# Antibody Recognition of a DUF6894 Protein

The target is a DUF6894 domain-containing protein from Neorhizobium sp. JUb45, possibly represented here by a single domain.

Target sequence: MPKFYFHLRDGQDLAADPEGAEFESLEAARKEAINSARELLSQRILRGDVVDGQAFELTSEDGTVAVIVRFKDVMRLE

Starting antibody Fv, heavy and light variable domains: VH: QVQLQQPGTDLVKPGASVKLSCKASGYTFTGYIMHWVKQRPGQGLEWIGNITAYIDYTNQNEKFKNKATLTVDKSSSTAYMHLSSLTSEDSAVYYCAIRDPMIAYWGQGTTLTVSS VL: DIVMTQSQKFMSTSVGDRVSVTCKASQNVNNYVAWYQQKPGQSPKALIYSATTRQSGVPDRFTGSGSGTDFTLTISDVQSEDLTEYFCEQSNSSPYTFGGGTKLEIK

Predicted structure:
Amino acid sequence: MPKFYFHLRDGQDLAADPEGAEFESLEAARKEAINSARELLSQRILRGDVVDGQAFELTSEDGTVAVIVRFKDVMRLE
Amino acid sequence: QVQLQQPGTDLVKPGASVKLSCKASGYTFTGYIMHWVKQRPGQGLEWIGNITAYIDYTNQNEKFKNKATLTVDKSSSTAYMHLSSLTSEDSAVYYCAIRDPMIAYWGQGTTLTVSS
Amino acid sequence: DIVMTQSQKFMSTSVGDRVSVTCKASQNVNNYVAWYQQKPGQSPKALIYSATTRQSGVPDRFTGSGSGTDFTLTISDVQSEDLTEYFCEQSNSSPYTFGGGTKLEIK
Repeated sequence: MPKFYFHLRDGQDLAADPEGAEFESLEAARKEAINSARELLSQRILRGDVVDGQAFELTSEDGTVAVIVRFKDVMRLE
Repeated sequence: QVQLQQPGTDLVKPGASVKLSCKASGYTFTGYIMHWVKQRPGQGLEWIGNITAYIDYTNQNEKFKNKATLTVDKSSSTAYMHLSSLTSEDSAVYYCAIRDPMIAYWGQGTTLTVSS
Repeated sequence: DIVMTQSQKFMSTSVGDRVSVTCKASQNVNNYVAWYQQKPGQSPKALIYSATTRQSGVPDRFTGSGSGTDFTLTISDVQSEDLTEYFCEQSNSSPYTFGGGTKLEIK
């Protein structure tokens, strides 16, 4: 099963996922990243924090960023 | 109003451990990433790692994997860096820093001296 | 690790001049580059983030340019307080890495 790291990009900062996780596919990993982003986004909204500039960079073991899941894109605003 | 308070100096013996503190105020502590940076004269700046309180990531430069341990205490808004098995190579100024452009701030640094 | 190279450790300049400090990344870092100023005995101060955007409160004479691998900090109309040390930093990839620094000195 392919392994992906959910590195957090926060503006100019990168907080690397130290462990990663195995998934059936990239699409399975992307769905999990969307769910995780929604949870973190909801917590930031409740605190009144800035919600712009955060994303997960789904990164394979070779260091390639396969998918970017921006936190603000996981909402339905219209 | 953003402040990162670090002790100015610490003097320790070789082989000991030390826990450096960085007390934050003036912003929502759990909303931002805390960084630690080492500076030795003539060696420039070295990124040690960062810690995120809101996603529980702790990320370190491999060079410091067995030297430094990063933690936070959310209730006191304090970041900590534990340095183990100290040698003279660990004598340096250690900064905590926030890099987010809205509140970008570096602590004044702790000068750690490891001397017999 | 991505190496950030500031090829000139020292640069001589005069007040009123225009000077450019360069920084080269060993691989693409997109725009994830910051510039810092550090005066003796002080902690670093952020000048530029995202390669080109001035930090709030930084004078207009400081300009960041570049993307990818080649980055420049330009100081126009150099003031006496600008005669100090400058570092670039990449945050594209962990570990973050700094350039070796460039000291501006009076000519």

The site centres on the strands and loops from target Phe6 to Pro18, which present backbone groups and the charges of Arg9, Asp10 and Asp13. Nearby lie Phe56 and the helical residues Leu40, Arg44 and Arg47.

Each candidate changes the best design so far, the incumbent, and replaces it only by improving on it. Numbering is sequential along each chain, without antibody insertion codes. Every structure and binding outcome here comes from computation rather than experiment.

## Heavy Ile55Leu

Heavy Ile55, in CDR-H2, rests against target Leu40 and Phe56. Ile55Leu is likely neutral for binding, and the incumbent keeps isoleucine. Leucine holds the same partners and also reaches target Leu8, suggesting that this hydrophobic patch accepts either branching pattern.

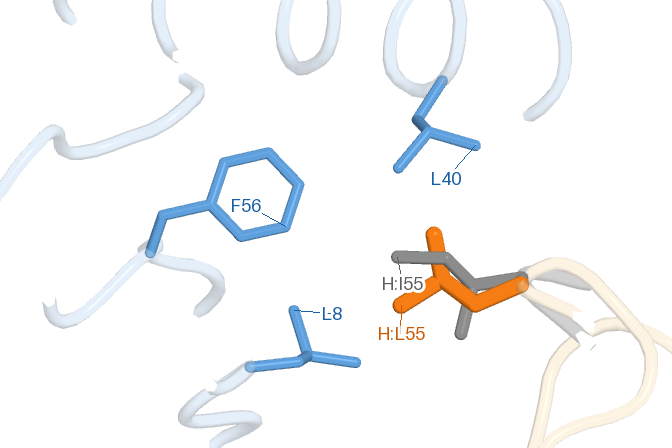
Heavy Ile55Leu, with the old side chain gray, the new one orange, and target Leu8, Leu40 and Phe56 blue. In every panel, a dashed line is a polar contact in that particular model; the text goes by what most predictions agree on, which may be fewer bonds.

## Light Tyr32Gln

Light Tyr32, in CDR-L1, lies against target Arg9 and Gln12. The Tyr32Gln variant looks, in prediction, like a far worse binder than the incumbent. No reliable pose emerges, but flexible glutamine plausibly lacks the broad, flat support that a ring gives these long side chains.

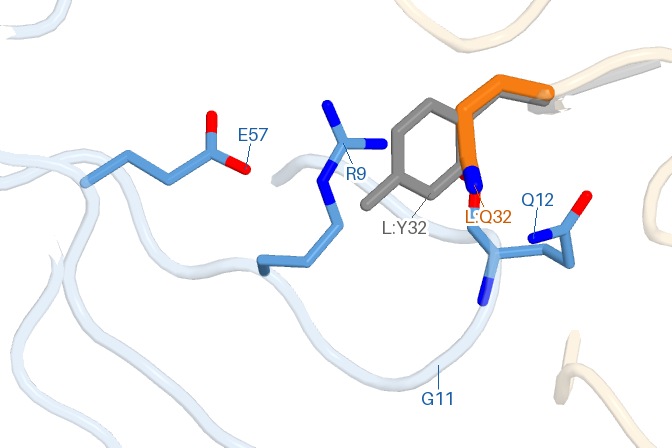
Light Tyr32Gln laid onto the earlier pose, near target Arg9 and Gln12.

## Light Ser91Asp

In CDR-L3, light Ser91 hydrogen-bonds to the backbone of target Gln12, while its own backbone bonds to target Arg9. The Ser91Asp variant's affinity is estimated to be far lower than the incumbent's. Its placement is uncertain. Despite the neighbouring arginine, a carboxylate may be too large and too costly to strip of water here.

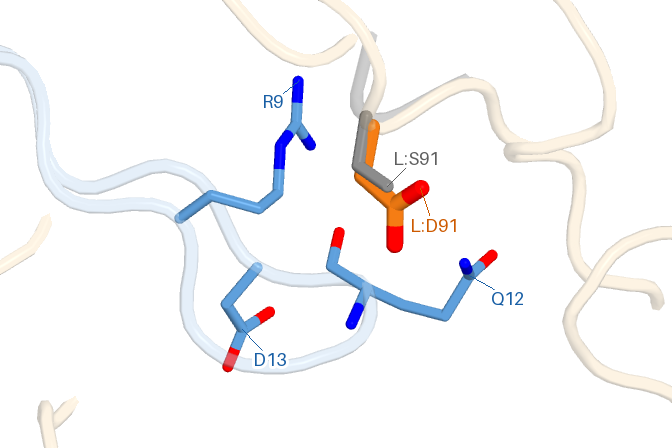
Light Ser91Asp laid onto the earlier pose, with target Arg9, Gln12 and Asp13.

## Heavy Asn50Met

Heavy Asn50, in CDR-H2, hydrogen-bonds to the backbone of target Leu14. If tested, Asn50Met should come out far behind the incumbent. The complex cannot be modelled with confidence, though replacing the amide with a longer, nonpolar chain probably leaves that backbone without a partner.

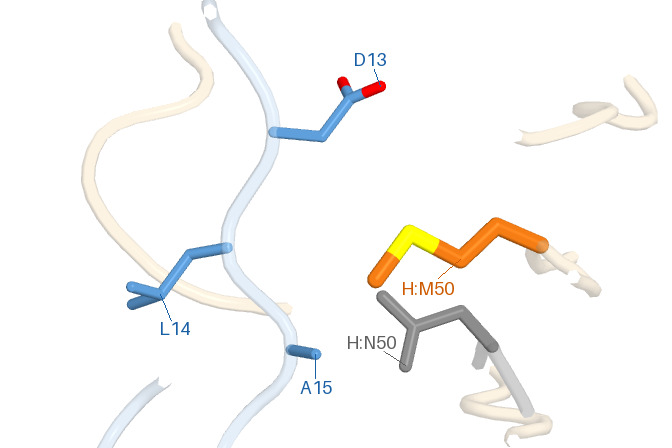
Heavy Asn50Met beside target Asp13, Leu14 and Ala15.

## Heavy Tyr57Phe

Heavy Tyr57, also in CDR-H2, covers target Ala15 through Pro18 and hydrogen-bonds to the backbone of target Phe6. Tyr57Phe, which removes only the hydroxyl, is likely detrimental to binding.

The ring still meets target Ala16 through Pro18, but the Phe6 bond and Ala15 contact disappear, and heavy Ile55 leaves target Phe56. New hydrogen bonds from heavy Arg99 and light Asn31 to target Gln12 apparently do not compensate. The hydroxyl may anchor the loop.

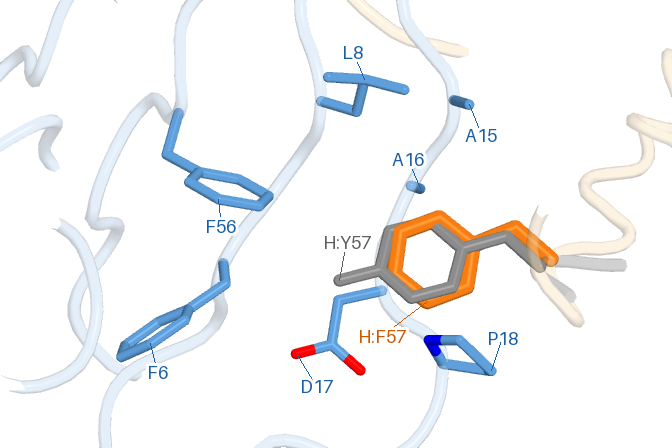
Heavy Tyr57Phe with target Phe6, Phe56 and Ala15 through Pro18.

## Heavy Tyr57Ser

Heavy Tyr57Ser retains a hydroxyl but removes the ring lying along target Ala15 through Pro18. The modelled variant looks like a much poorer binder than the incumbent. It finds no dependable pose; serine is presumably too short either to cover that stretch or to reach target Phe6.

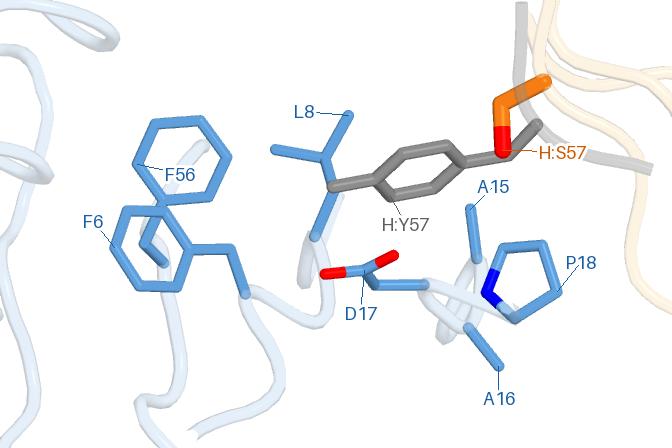
Heavy Tyr57Ser with target Phe6 and Ala15 through Pro18.

## Light Ser91Pro

Light Ser91Pro puts a cyclic residue at the position bonded to target Arg9 and Gln12. Affinity is estimated to be lower than the incumbent's. The new contacts are unresolved, but proline lacks a hydroxyl and constrains the backbone, and either feature could disturb those bonds.

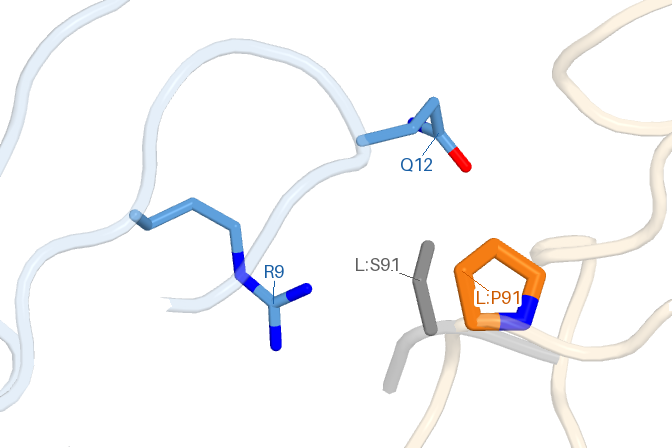
Light Ser91Pro beside target Arg9 and Gln12.

## Heavy Tyr57Ile

Heavy Tyr57Ile offers a branched hydrocarbon where tyrosine meets target Phe6 and Ala15 through Pro18. In a test, it should fall far behind the incumbent. No trustworthy pose results. Since phenylalanine costs less than isoleucine or serine, a flat ring seems to matter beyond simple hydrophobicity.

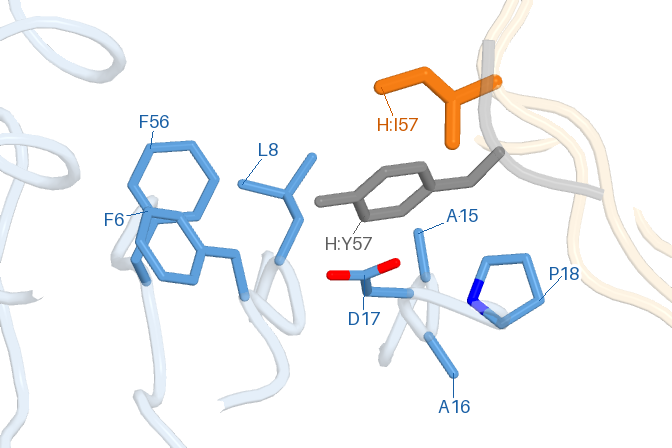
Heavy Tyr57Ile with target Phe6 and Ala15 through Pro18.

## Light Ser94Asn

Light Ser94, in CDR-L3, only grazes target Leu14 and Ala16. Ser94Asn is likely to be highly beneficial for binding, and this candidate becomes the incumbent. Asparagine touches the same residues just as lightly, so the contacts do not explain the gain.

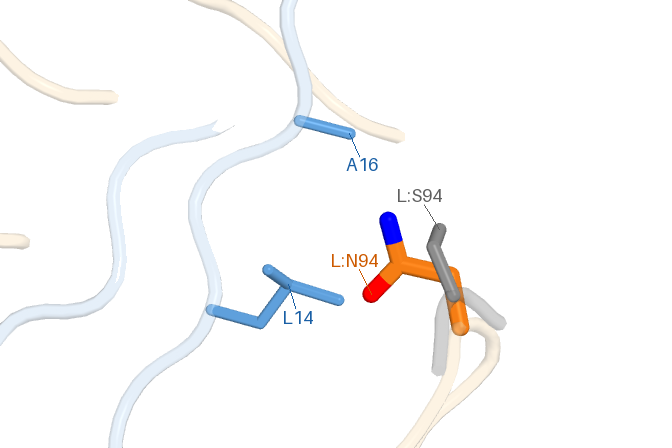
Light Ser94Asn near target Leu14 and Ala16.

## Heavy Thr30Ile

Heavy Thr30, in CDR-H1, makes marginal contact with target Arg47. The Thr30Ile variant looks like a better binder in prediction, and is carried forward with light Asn94. Isoleucine now settles against Arg47. Arginine has a hydrocarbon stem beneath its charge, which may suit the larger nonpolar neighbour.

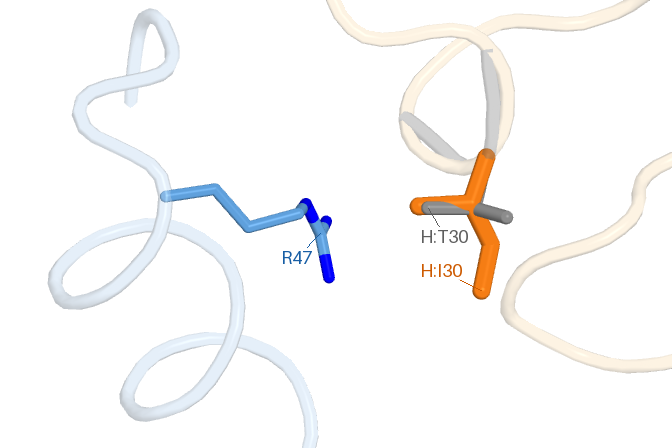
Heavy Thr30Ile beside target Arg47.

## Heavy Tyr57Ser, revisited

In the updated incumbent, heavy Tyr57 still bonds to target Phe6 and covers Ala15 through Pro18. With Tyr57Ser, estimated affinity is far lower. This time a pose is available: serine merely brushes target Ala16, and heavy Ile55 loses target Phe56, although light Tyr96 gains a hydrogen bond to target Asp13. This supports the inference that serine lacks the necessary reach.

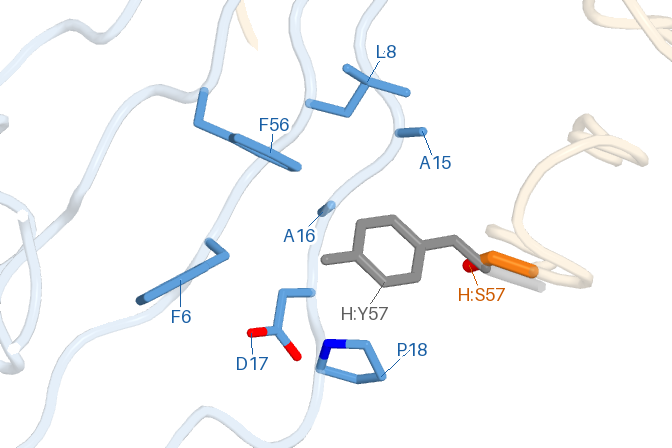
Heavy Tyr57Ser with target Phe6, Phe56 and Ala15 through Pro18.

## Light Ser91Leu

Light Ser91Leu brings nonpolar bulk to the position bonded to target Arg9 and Gln12. If tested, it should trail the incumbent by a wide margin. Its geometry remains uncertain, but leucine has no hydrogen-bonding side chain and may crowd the target's loop.

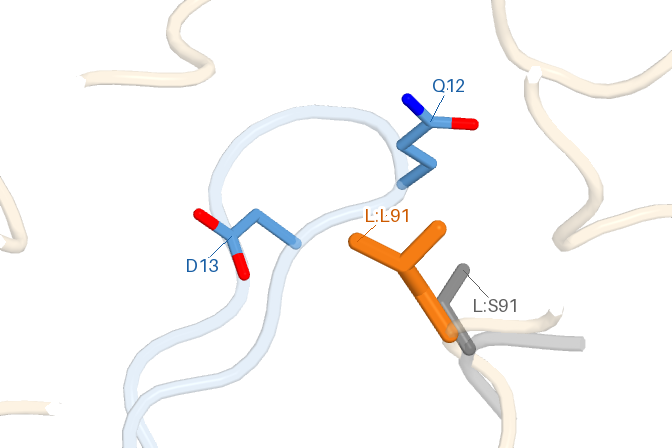
Light Ser91Leu near target Gln12 and Asp13.

## Light Tyr96Ile

Light Tyr96, in CDR-L3, presses against target Leu14 and hydrogen-bonds to its backbone. Tyr96Ile is likely harmful to binding relative to the incumbent. Isoleucine makes no lasting contact with the target, probably because it is shorter and has no hydroxyl. New packing of heavy Thr28 against target Asp49, and heavy His35 against target Asp13, seems insufficient to offset this.

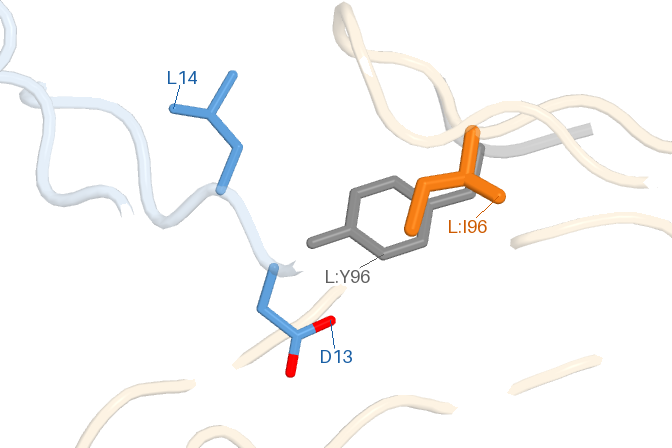
Light Tyr96Ile with target Asp13 and Leu14.

## Heavy His35Tyr

Heavy His35, in CDR-H1, hydrogen-bonds to target Asp13, which also forms a salt bridge with heavy Arg99. As modelled, the His35Tyr variant looks like a far weaker binder than the incumbent. Without a credible pose the cause is tentative, but tyrosine may be too long for the arrangement around this carboxylate.

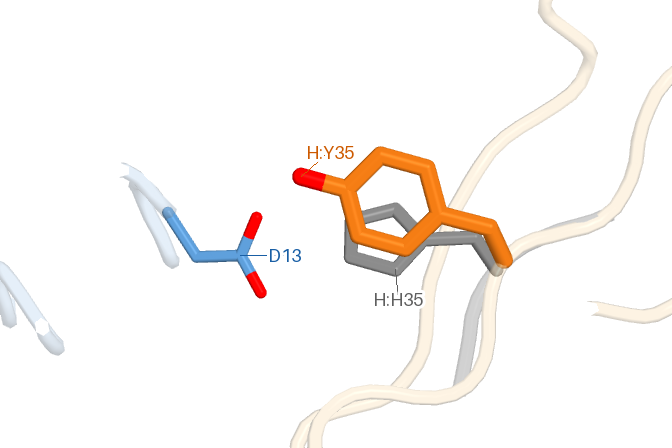
Heavy His35Tyr laid onto the earlier pose, beside target Asp13.

## Heavy Tyr54Leu

Heavy Tyr54, in CDR-H2, leans on target Leu8 and hydrogen-bonds to target Asp10. The Tyr54Leu variant's affinity is estimated to be far below the incumbent's.

Leucine meets target Leu40 instead. Among the surrounding shifts, heavy Ile55 trades target Phe56 for Leu8, and heavy Ile33 replaces heavy Asn59 against target Ala15. Such repacking apparently cannot replace a side chain that serves both a hydrophobic and a charged partner.

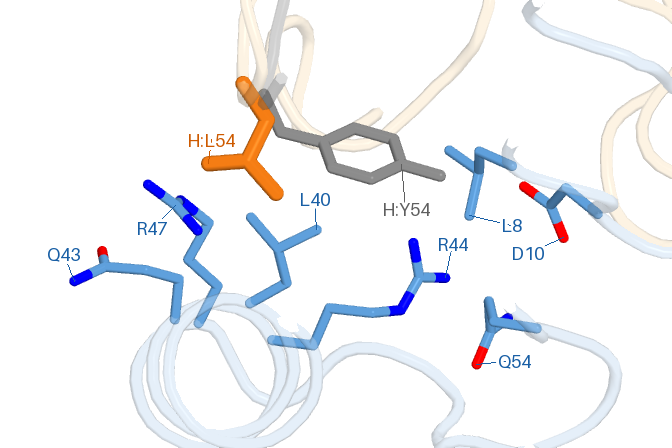
Heavy Tyr54Leu with target Leu8, Asp10 and Leu40.

## Heavy Gly31Lys

Heavy Gly31, in CDR-H1, hydrogen-bonds through its backbone to target Arg44. On testing, Gly31Lys should finish far behind the incumbent. Lysine finds no stable partner, heavy Thr28 and Ile30 lose target Arg47, and heavy Asn59 loses target Ala15. A long, positive side chain may push the loop away from these arginines through bulk, repulsion or both.

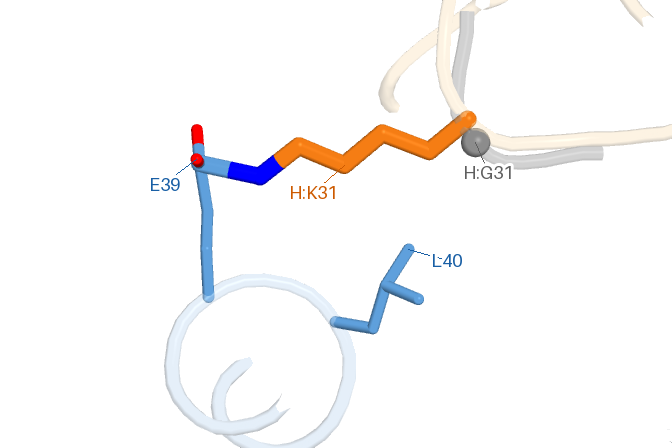
Heavy Gly31Lys, with the old binder laid onto the new pose, near target Glu39 and Leu40.

## Light Ser91Thr

Light Ser91Thr adds a methyl group to the serine that bonds to target Arg9 and Gln12. The change is likely unfavourable for binding. Those hydrogen bonds survive, but heavy Asn59 no longer rests against target Ala15. Limited room would fit the whole series, with threonine and proline costing less than the longer aspartate and leucine.

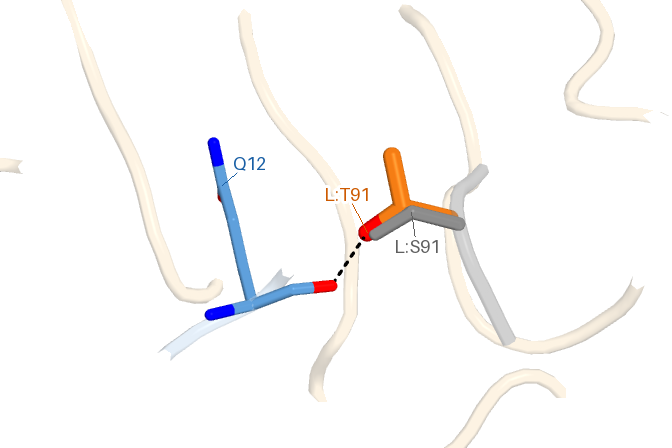
Light Ser91Thr beside target Gln12.

## Light Asn94Ser

Light Asn94 skims target Leu14 and Ala16, and Asn94Ser restores the starting residue while retaining heavy Ile30. The computed variant looks like a far worse binder, so asparagine stays.

Serine grazes only Leu14. Heavy Thr28 loses target Arg47 and heavy Asn59 loses target Ala15, while heavy His35 gains packing against target Asp13. Asparagine may influence how the whole antibody sits, though its own contacts reveal no mechanism.

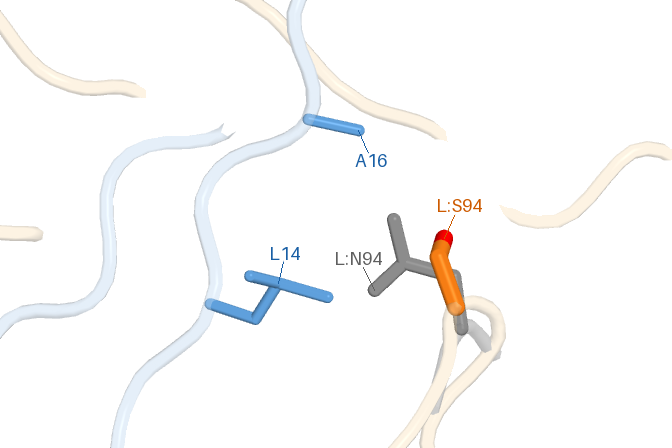
Light Asn94Ser near target Leu14 and Ala16.

## The resulting design

The best design is heavy Thr30Ile/light Ser94Asn. It is predicted to bind far better than the starting antibody, and its interface is modelled with confidence.

Final sequence: VH: QVQLQQPGTDLVKPGASVKLSCKASGYTFIGYIMHWVKQRPGQGLEWIGNITAYIDYTNQNEKFKNKATLTVDKSSSTAYMHLSSLTSEDSAVYYCAIRDPMIAYWGQGTTLTVSS VL: DIVMTQSQKFMSTSVGDRVSVTCKASQNVNNYVAWYQQKPGQSPKALIYSATTRQSGVPDRFTGSGSGTDFTLTISDVQSEDLTEYFCEQSNSNPYTFGGGTKLEIK

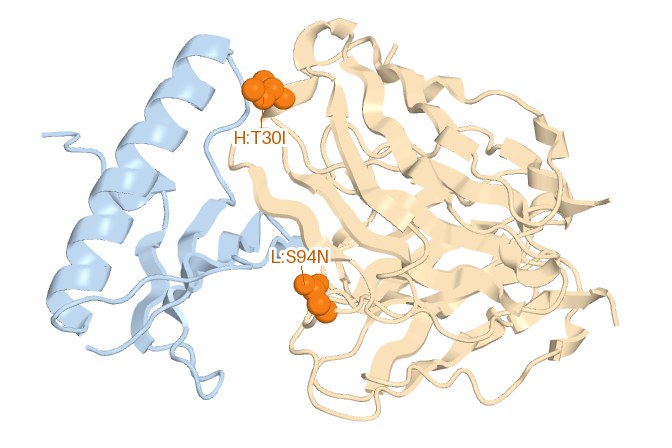
The whole final complex, with the target pale blue, the binder pale orange, and the changed side chains of heavy Thr30Ile/light Ser94Asn as orange spheres.

## What this target asks of a binder

The predictions favour tyrosines along the target's strands and loops. Heavy Tyr54, heavy Tyr57 and light Tyr96 combine packing with hydrogen bonding, while light Tyr32 supports target Arg9 and Gln12. Every nonaromatic replacement tried at these positions is disfavoured, as is removing just the hydroxyl of heavy Tyr57.

They also favour closely fitted hydrogen-bonding partners: heavy His35 at target Asp13, heavy Asn50 at the backbone of target Leu14, and a small serine at light position 91. The salt bridge from heavy Arg99 persists, although no candidate probes it.

Toward the target's helical surface, the preference is for glycine at heavy position 31, isoleucine at heavy position 30, and isoleucine or leucine at heavy position 55. Light Asn94 is strongly favoured despite scant direct contact. The changes to avoid are those that strip away the interface's rings, enlarge its compact hydrogen-bonding residues, or put a long positive side chain beside target Arg44.